# Interface substitutions in a minibinder for a halobacterial ArsR/SmtB family transcription factor

The starting design is an 81-residue helical minibinder that lays its second and third helices against the target, an ArsR/SmtB family transcription factor from Halobacteria. All structures and effects described here come from computational prediction, not measurement.

Target sequence: MTELPADEIFERHADLCQVLCNAKRQKMLYVLKDGERTVTDLAETTDIPQPTVSQHLRKMRDKGVVTKRTEGNRSYYTIRDDRLVEASMKIREVLFDTLEEEQTLGLEA

Starting design: SGLEELIAAIRRLMEEQMAEFRRQFAGKDTRDAALSFVLIGLTLLEQARLQGRTPEGRRRVLETARRIFERNAEAMAEDYR

Backbone model:
């Protein structure tokens, strides 16, 4: 007899899909794959304004994609699981494949 | 079958939400939002296959689908403001 997953797992999966479908958040995750960063580090590396970086980090933290640790006056963010970068890259691949297919076939609506 | 009807209802709900989002943000590139609705739809179809074999399971899955699509629409709208 196979146990069914809890309803919450499907809701959390949907939340992850939503969070990962954003180009700025994908860029931040790509930078974070190389190690923890402060908001200032992320803003400089991604060329995204610091208030915008902070807003997206909050969204990703609320959904369990990144974690924050505080040391002194600085907050450092890390990816909770490296597989989230892989998932983000797969989503981007789907988007690019769809665009390339539409351009090649001339089937854009 | 009851499962086939549930799957069709989820697909219709997804398509309705995508169409409404596209109207709300006409003139903008809404492809990220569209992809989010599709990926969420795939998750709900998996839930339907696992939990949609009884009438109560199908009801719960459909309630979940409505809630999740509405929440996704609101969250994606924040990204487009």

Binder helix 2 supplies most of the nonpolar contact, running from target Leu99, Val94 and Ile91 past Cys21, Cys17 and Ala14 to Phe10. Helix 3 is more polar, forming salt bridges with target Asp7, Glu11, Asp15, Arg25 and Lys59. Each candidate carries substitutions in the binder and is compared with the current lead, initially the starting design.

## Arg31Tyr + Asp79Glu

Binder Arg31 rests against target Leu99, while Asp79 hydrogen-bonds to target Asn22 and pairs with Arg25 and Lys59. The calculation disfavors this candidate, and no reliable pose emerges. Glutamate keeps the charge but may be too long for that polar network, although the tyrosine could equally be responsible.

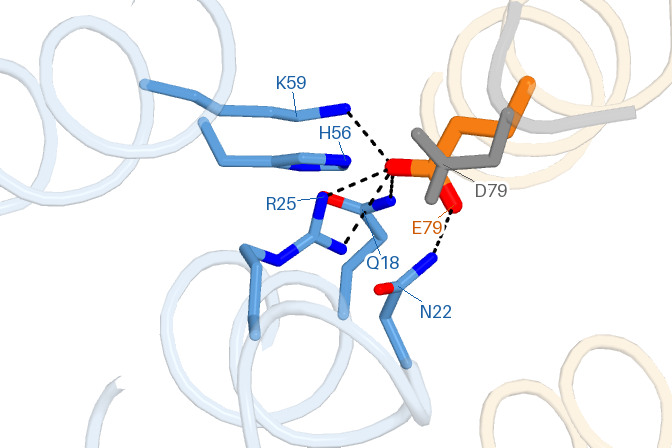
Asp79Glu near target Asn22, Arg25 and Lys59, with the old side chain in gray, the new one in orange and target residues in blue. These views use one predicted model apiece and draw its polar contacts as dashes; the discussion ignores those that don't recur across predictions.

## Arg60Gln + Ile68Glu

In helix 3, Arg60 forms a salt bridge with target Asp7, and Ile68 lies against target Glu11 and Ala14. The pair is strongly disfavored and cannot be placed with confidence. Removing a positive charge and adding a negative one probably suits this acidic stretch of the target poorly.

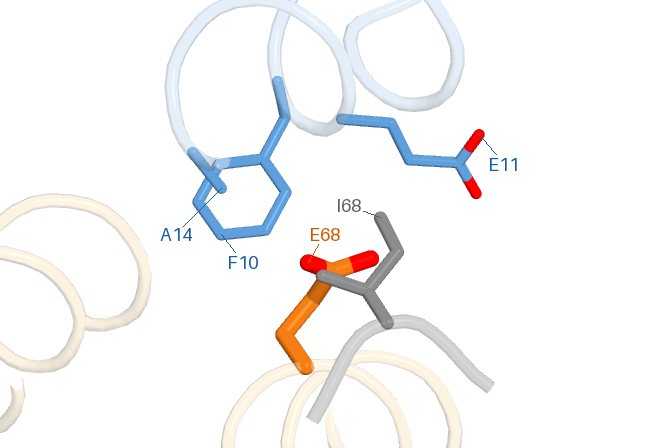
Ile68Glu beside target Phe10, Glu11 and Ala14.

## Arg31Pro + Ile40Leu

Both positions belong to helix 2, where Arg31 touches target Leu99 and Ile40 covers target Ala14. The calculation goes heavily against the candidate, leaving its pose uncertain. Proline may disturb the backbone near the start of the helix, and leucine's different branching may fit Ala14 less well.

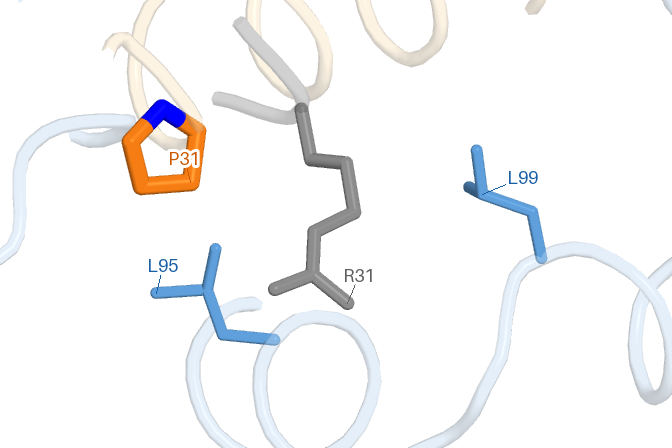
Arg31Pro near target Leu95 and Leu99.

## Ser36Phe + Ile40Leu

Binder Ser36 sits against target Cys21, one helical turn from the contact between Ile40 and target Ala14. This combination is disfavored, with no dependable arrangement of the chains. A phenyl ring may be too large for the space serine occupies, but Ile40Leu, shared with the preceding candidate, is also suspect.

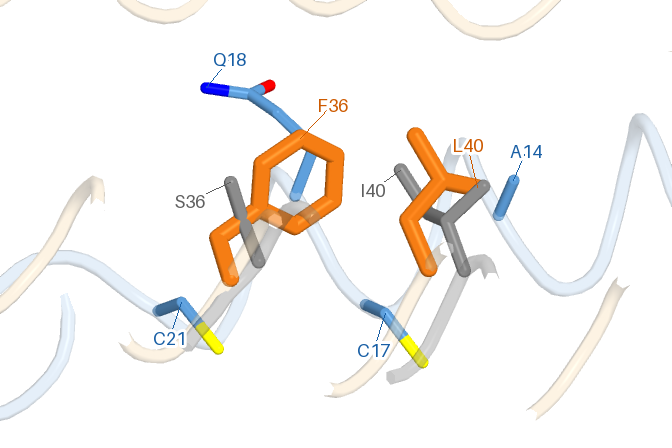
Ser36Phe + Ile40Leu facing target Ala14, Cys17, Gln18 and Cys21.

## Gln24Glu + Asn72Glu

Gln24, in helix 1, has no persistent target contact, whereas Asn72, in helix 3, leans on target Gln18. The two glutamates are disfavored by a wide margin, and the docking is unresolved. Repulsion between Glu72 and nearby target Asp15 is a plausible cause.

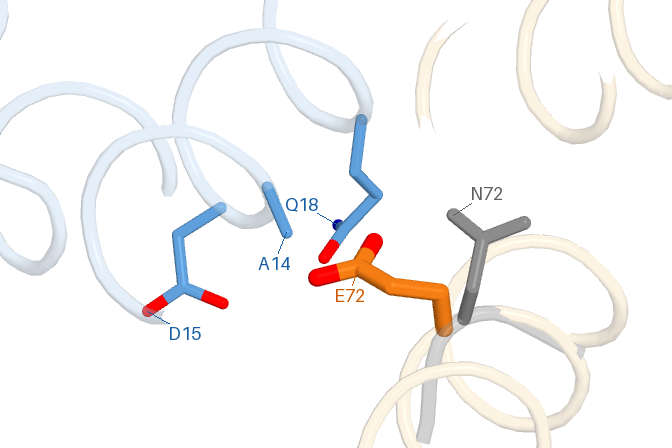
Asn72Glu near target Asp15 and Gln18, with the candidate laid onto the earlier design's pose.

## Thr43Val

Thr43, in helix 2, packs against target Phe10 and His13 and hydrogen-bonds to the histidine. The calculation favors valine, and this candidate becomes the current lead. Val43 retains the packing without the hydrogen bond. Because valine is essentially threonine with a methyl in place of the hydroxyl, the site appears to value a nonpolar surface above that bond.

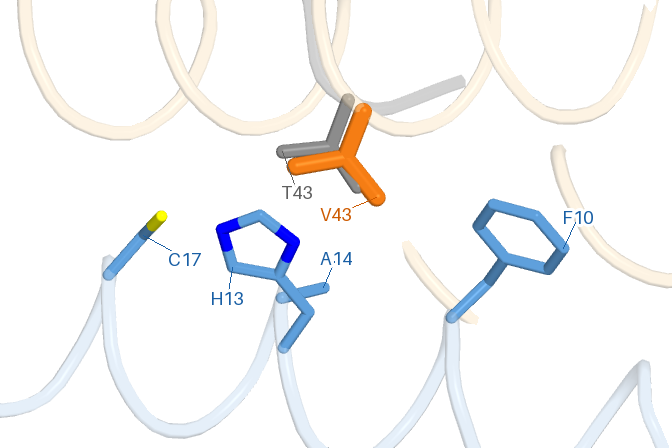
Thr43Val among target Phe10, His13, Ala14 and Cys17.

## Asp79His

Near the end of helix 3, Asp79 engages target Asn22, Arg25 and Lys59. Histidine here is strongly disfavored and yields no trustworthy pose. This single substitution isolates the importance of the aspartate, whose compact carboxylate likely complements the basic site as a larger, mostly neutral ring cannot.

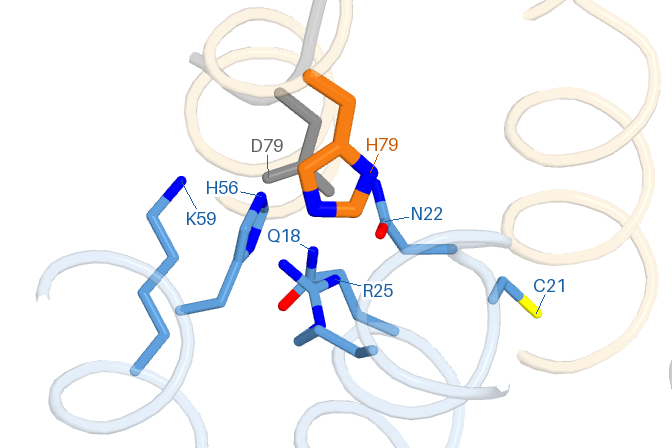
Asp79His near target Asn22, Arg25 and Lys59, superimposed on the earlier design's pose.

## Arg60Met + Arg71Leu

Binder Arg60 packs against and pairs with target Asp7, and Arg71 pairs with target Asp15. The calculation sharply disfavors the replacements and settles on no clear pose. Neither nonpolar side chain can form a salt bridge, which suggests that at least one of these charge pairs matters.

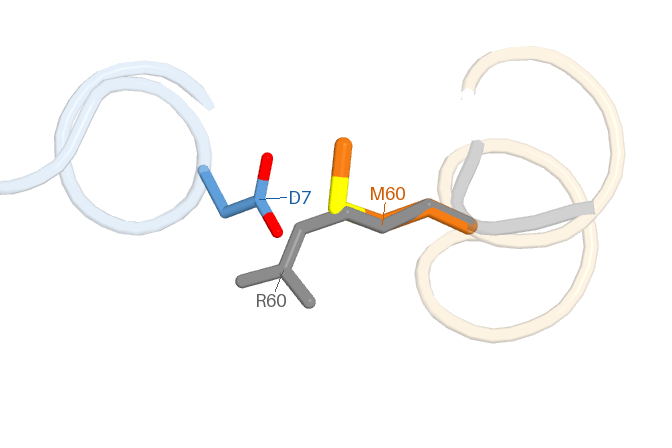
Arg60Met beside target Asp7, shown in the earlier design's pose.

## Ile40Tyr + Arg67Lys

Ile40 meets target Ala14, while Arg67 in helix 3 bridges to target Glu11. This candidate is heavily disfavored, and its placement is uncertain. Since lysine preserves the charge, crowding by tyrosine against the target helix is the likelier explanation, though the two effects are not separated.

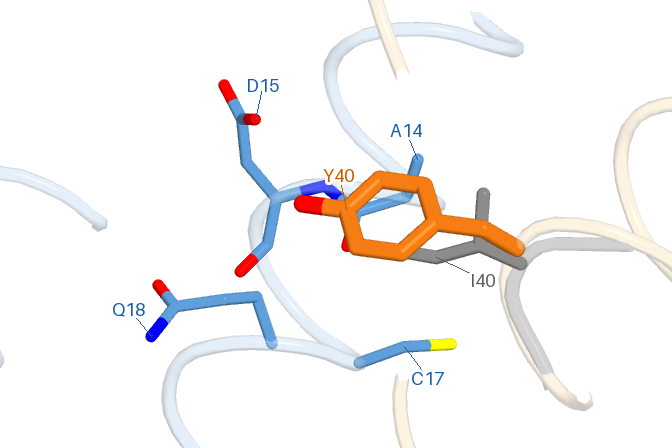
Ile40Tyr near target Ala14, Cys17 and Gln18, overlaid on the earlier design's pose.

## Leu35Tyr + Gln47Arg

In the current lead, Leu35 nestles among target Cys21, Ile91, Val94 and Leu95. Farther along helix 2, Gln47 touches target Phe10 and hydrogen-bonds to Asp7. The calculation disfavors the pair, and the binder shifts.

Tyr35 keeps target Cys21 and Leu95, reaches Leu99 and Arg92, and hydrogen-bonds to the Arg92 backbone, but leaves Ile91 and Val94. Arg47 stays on target Phe10 and pairs with Asp7, and binder Asp32 gains a salt bridge with target Arg92. The new polar contacts apparently do not compensate for the loss of leucine's fit.

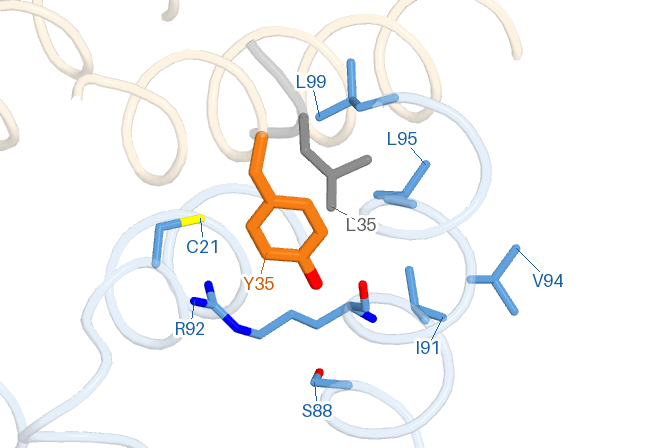
Leu35Tyr among target Cys21, Ile91, Arg92, Val94, Leu95 and Leu99.

## Asp32Asn + Glu78Asp

Binder Asp32 contacts target Cys21 and Asn22 and hydrogen-bonds to the backbone of Ala23, while Glu78 pairs with target Lys59. Together the substitutions are favored by the calculation, and both enter the current lead.

Asn32 keeps the packing, adds target Leu95 and hydrogen-bonds to Gln26 instead of Ala23. Asp78 preserves its salt bridge with a shorter side chain. A neutral amide may sit more comfortably beside Leu95, or the shorter acid may hold Lys59 better, so neither can be credited alone.

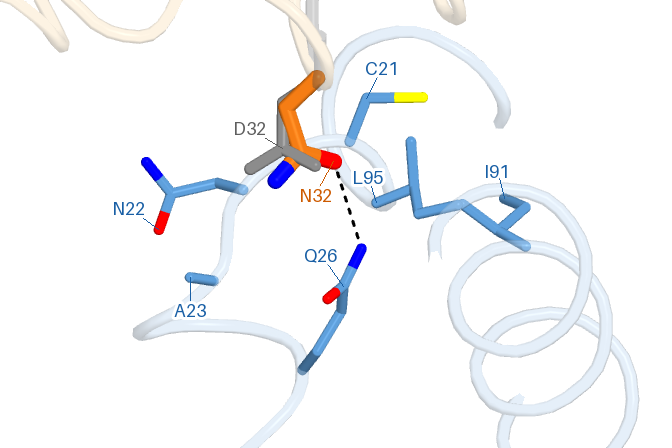
Asp32Asn near target Cys21, Asn22, Ala23, Gln26 and Leu95.

## Leu39Glu + Arg60His

Leu39, in helix 2, lies against target Cys17 and Ile91, and Arg60 pairs with target Asp7. The calculation strongly disfavors this candidate.

Glu39 keeps the same neighbors, presumably at the cost of burying a charge among them, and His60 offers only a hydrogen bond to Asp7. Binder Asn32 and Leu35 also pick up target Arg92 while losing Gln26 and Ile91, respectively.

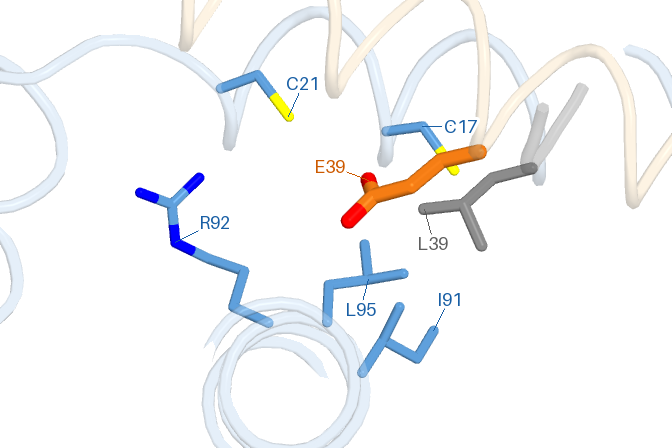
Leu39Glu near target Cys17, Ile91 and Arg92.

## Met76Tyr + Asp79Ala

Met76, in helix 3, rests on target Gln18, a turn from the Asp79 network with target Asn22, Arg25 and Lys59. The combination is disfavored by a large margin.

Tyr76 packs against target Gln18 and Cys21 and hydrogen-bonds to their backbones. Ala79, however, makes no lasting contact, and binder Asp78 loses target Lys59. As with Asp79His, disruption of the charged network probably dominates.

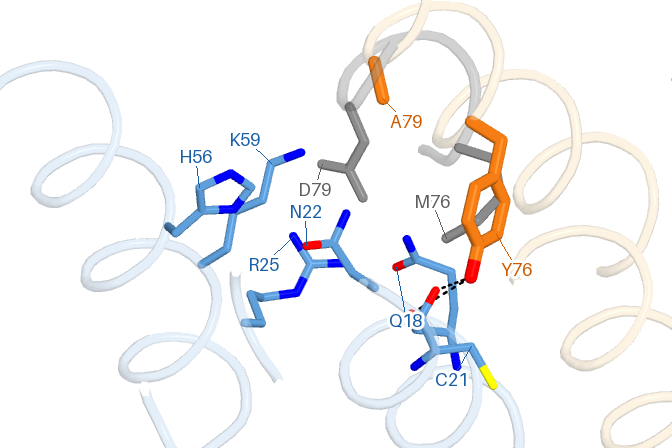
Met76Tyr + Asp79Ala near target Gln18, Cys21, Asn22, Arg25 and Lys59.

## Ser36Ala + Gln47Met

Along helix 2, Ser36 touches target Cys21 and Gln47 touches target Phe10. The calculation favors this pair, which is carried forward in the current lead.

Ala36 stays on Cys21, and Met47 packs against both Phe10 and Asp7 of the target. Binder Val43 gains target Ala14, and Asn72 forms hydrogen bonds with target Asp15 and Gln18, while binder Ala75 loses Gln18. Nonpolar side chains of similar size may seat the helix more snugly, with alanine also stabilizing it, but the individual contributions are unknown.

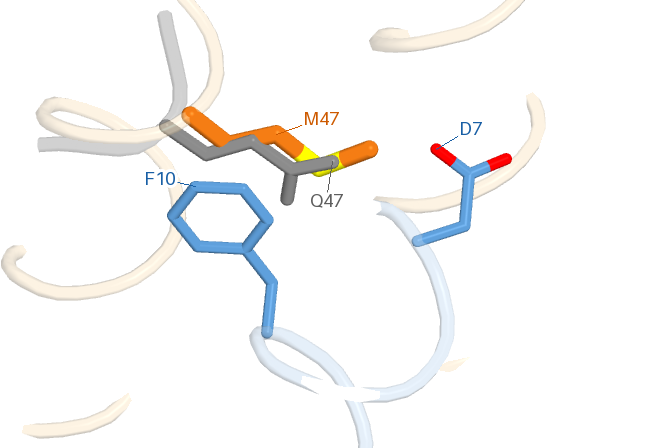
Gln47Met beside target Asp7 and Phe10.

## Glu5Ala + Asn32Asp

Binder Glu5, in helix 1, has no consistent target partner, while Asn32 contacts target Cys21, Asn22 and Leu95 and hydrogen-bonds to Gln26. The calculation is essentially indifferent to these substitutions, so the current lead stands.

Ala5 makes no steady contact either, and Asp32 touches target Cys21 and recovers the Ala23 backbone hydrogen bond. Position 32 thus seems to accept either residue, which cautions against attributing the earlier gain to asparagine.

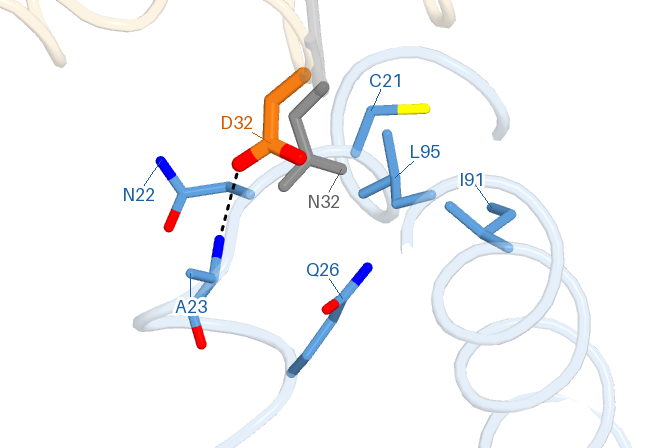
Asn32Asp near target Cys21, Ala23, Gln26 and Leu95.

## Ile40Met + Val43Phe

Binder Ile40 and Val43 both contact target Ala14, and Val43 also meets Phe10 and His13. The larger side chains are disfavored by the calculation.

Met40 extends to target Cys17 and Gln18, while Phe43 keeps Phe10 and His13 but loses Ala14. Binder Leu50 leaves target Phe10, and Asn72 loses its hydrogen bonds, although Ala75 regains target Gln18. The added bulk probably upsets the close fit between the helices.

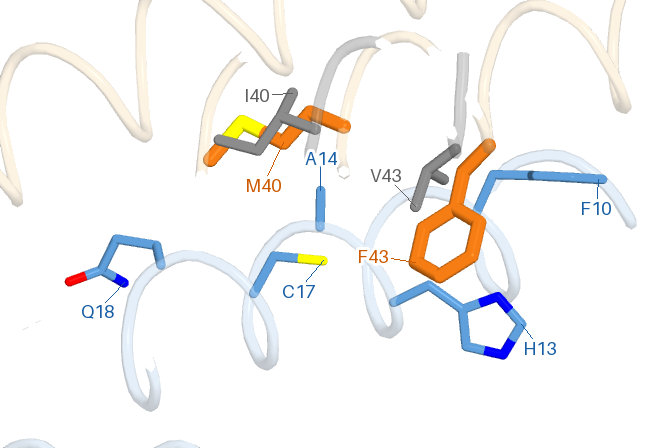
Ile40Met + Val43Phe facing target Phe10, His13, Ala14, Cys17 and Gln18.

## The final design and what the target prefers

The best design combines Asp32Asn + Ser36Ala + Thr43Val + Gln47Met + Glu78Asp. It is strongly favored over the starting design, and its interface is predicted with confidence.

Final design: SGLEELIAAIRRLMEEQMAEFRRQFAGKDTRNAALAFVLIGLVLLEMARLQGRTPEGRRRVLETARRIFERNAEAMADDYR

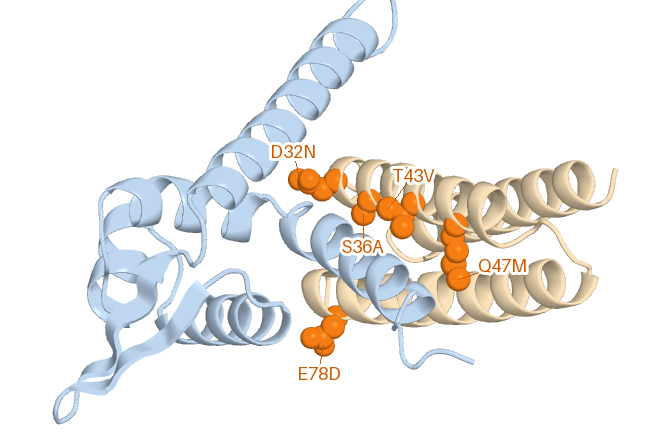
The final complex, with the target in pale blue, the binder in pale orange and side chains that differ from the start as orange spheres.

The predictions favor a closely fitted, nonpolar face on binder helix 2. Leu35 and Leu39 cover the target patch formed by Cys17, Ile91, Val94 and Leu95, and a small Ala36 meets target Cys21. Branched Ile40 and Val43 lie over target Ala14, with Val43 and Met47 against Phe10. Position 32, at the edge, appears to tolerate an amide or an acid.

On helix 3, they favor complementary charge. Arg60, Arg67 and Arg71 face target Asp7, Glu11 and Asp15, and neutral Asn72 bonds to target Asp15 and Gln18. Asp78 pairs with target Lys59, while Asp79 engages Asn22, Arg25 and Lys59.

The calculations argue against replacing Asp79 or Arg60, placing aromatic rings at binder positions 35, 36, 40 or 43, and introducing acids at 39, 68 or 72. Only the preferences for Val43 and Asp79 rest on single substitutions, and the others are inferred from pairs. Overall, matching size and charge appears to matter more for predicted binding than adding contacts.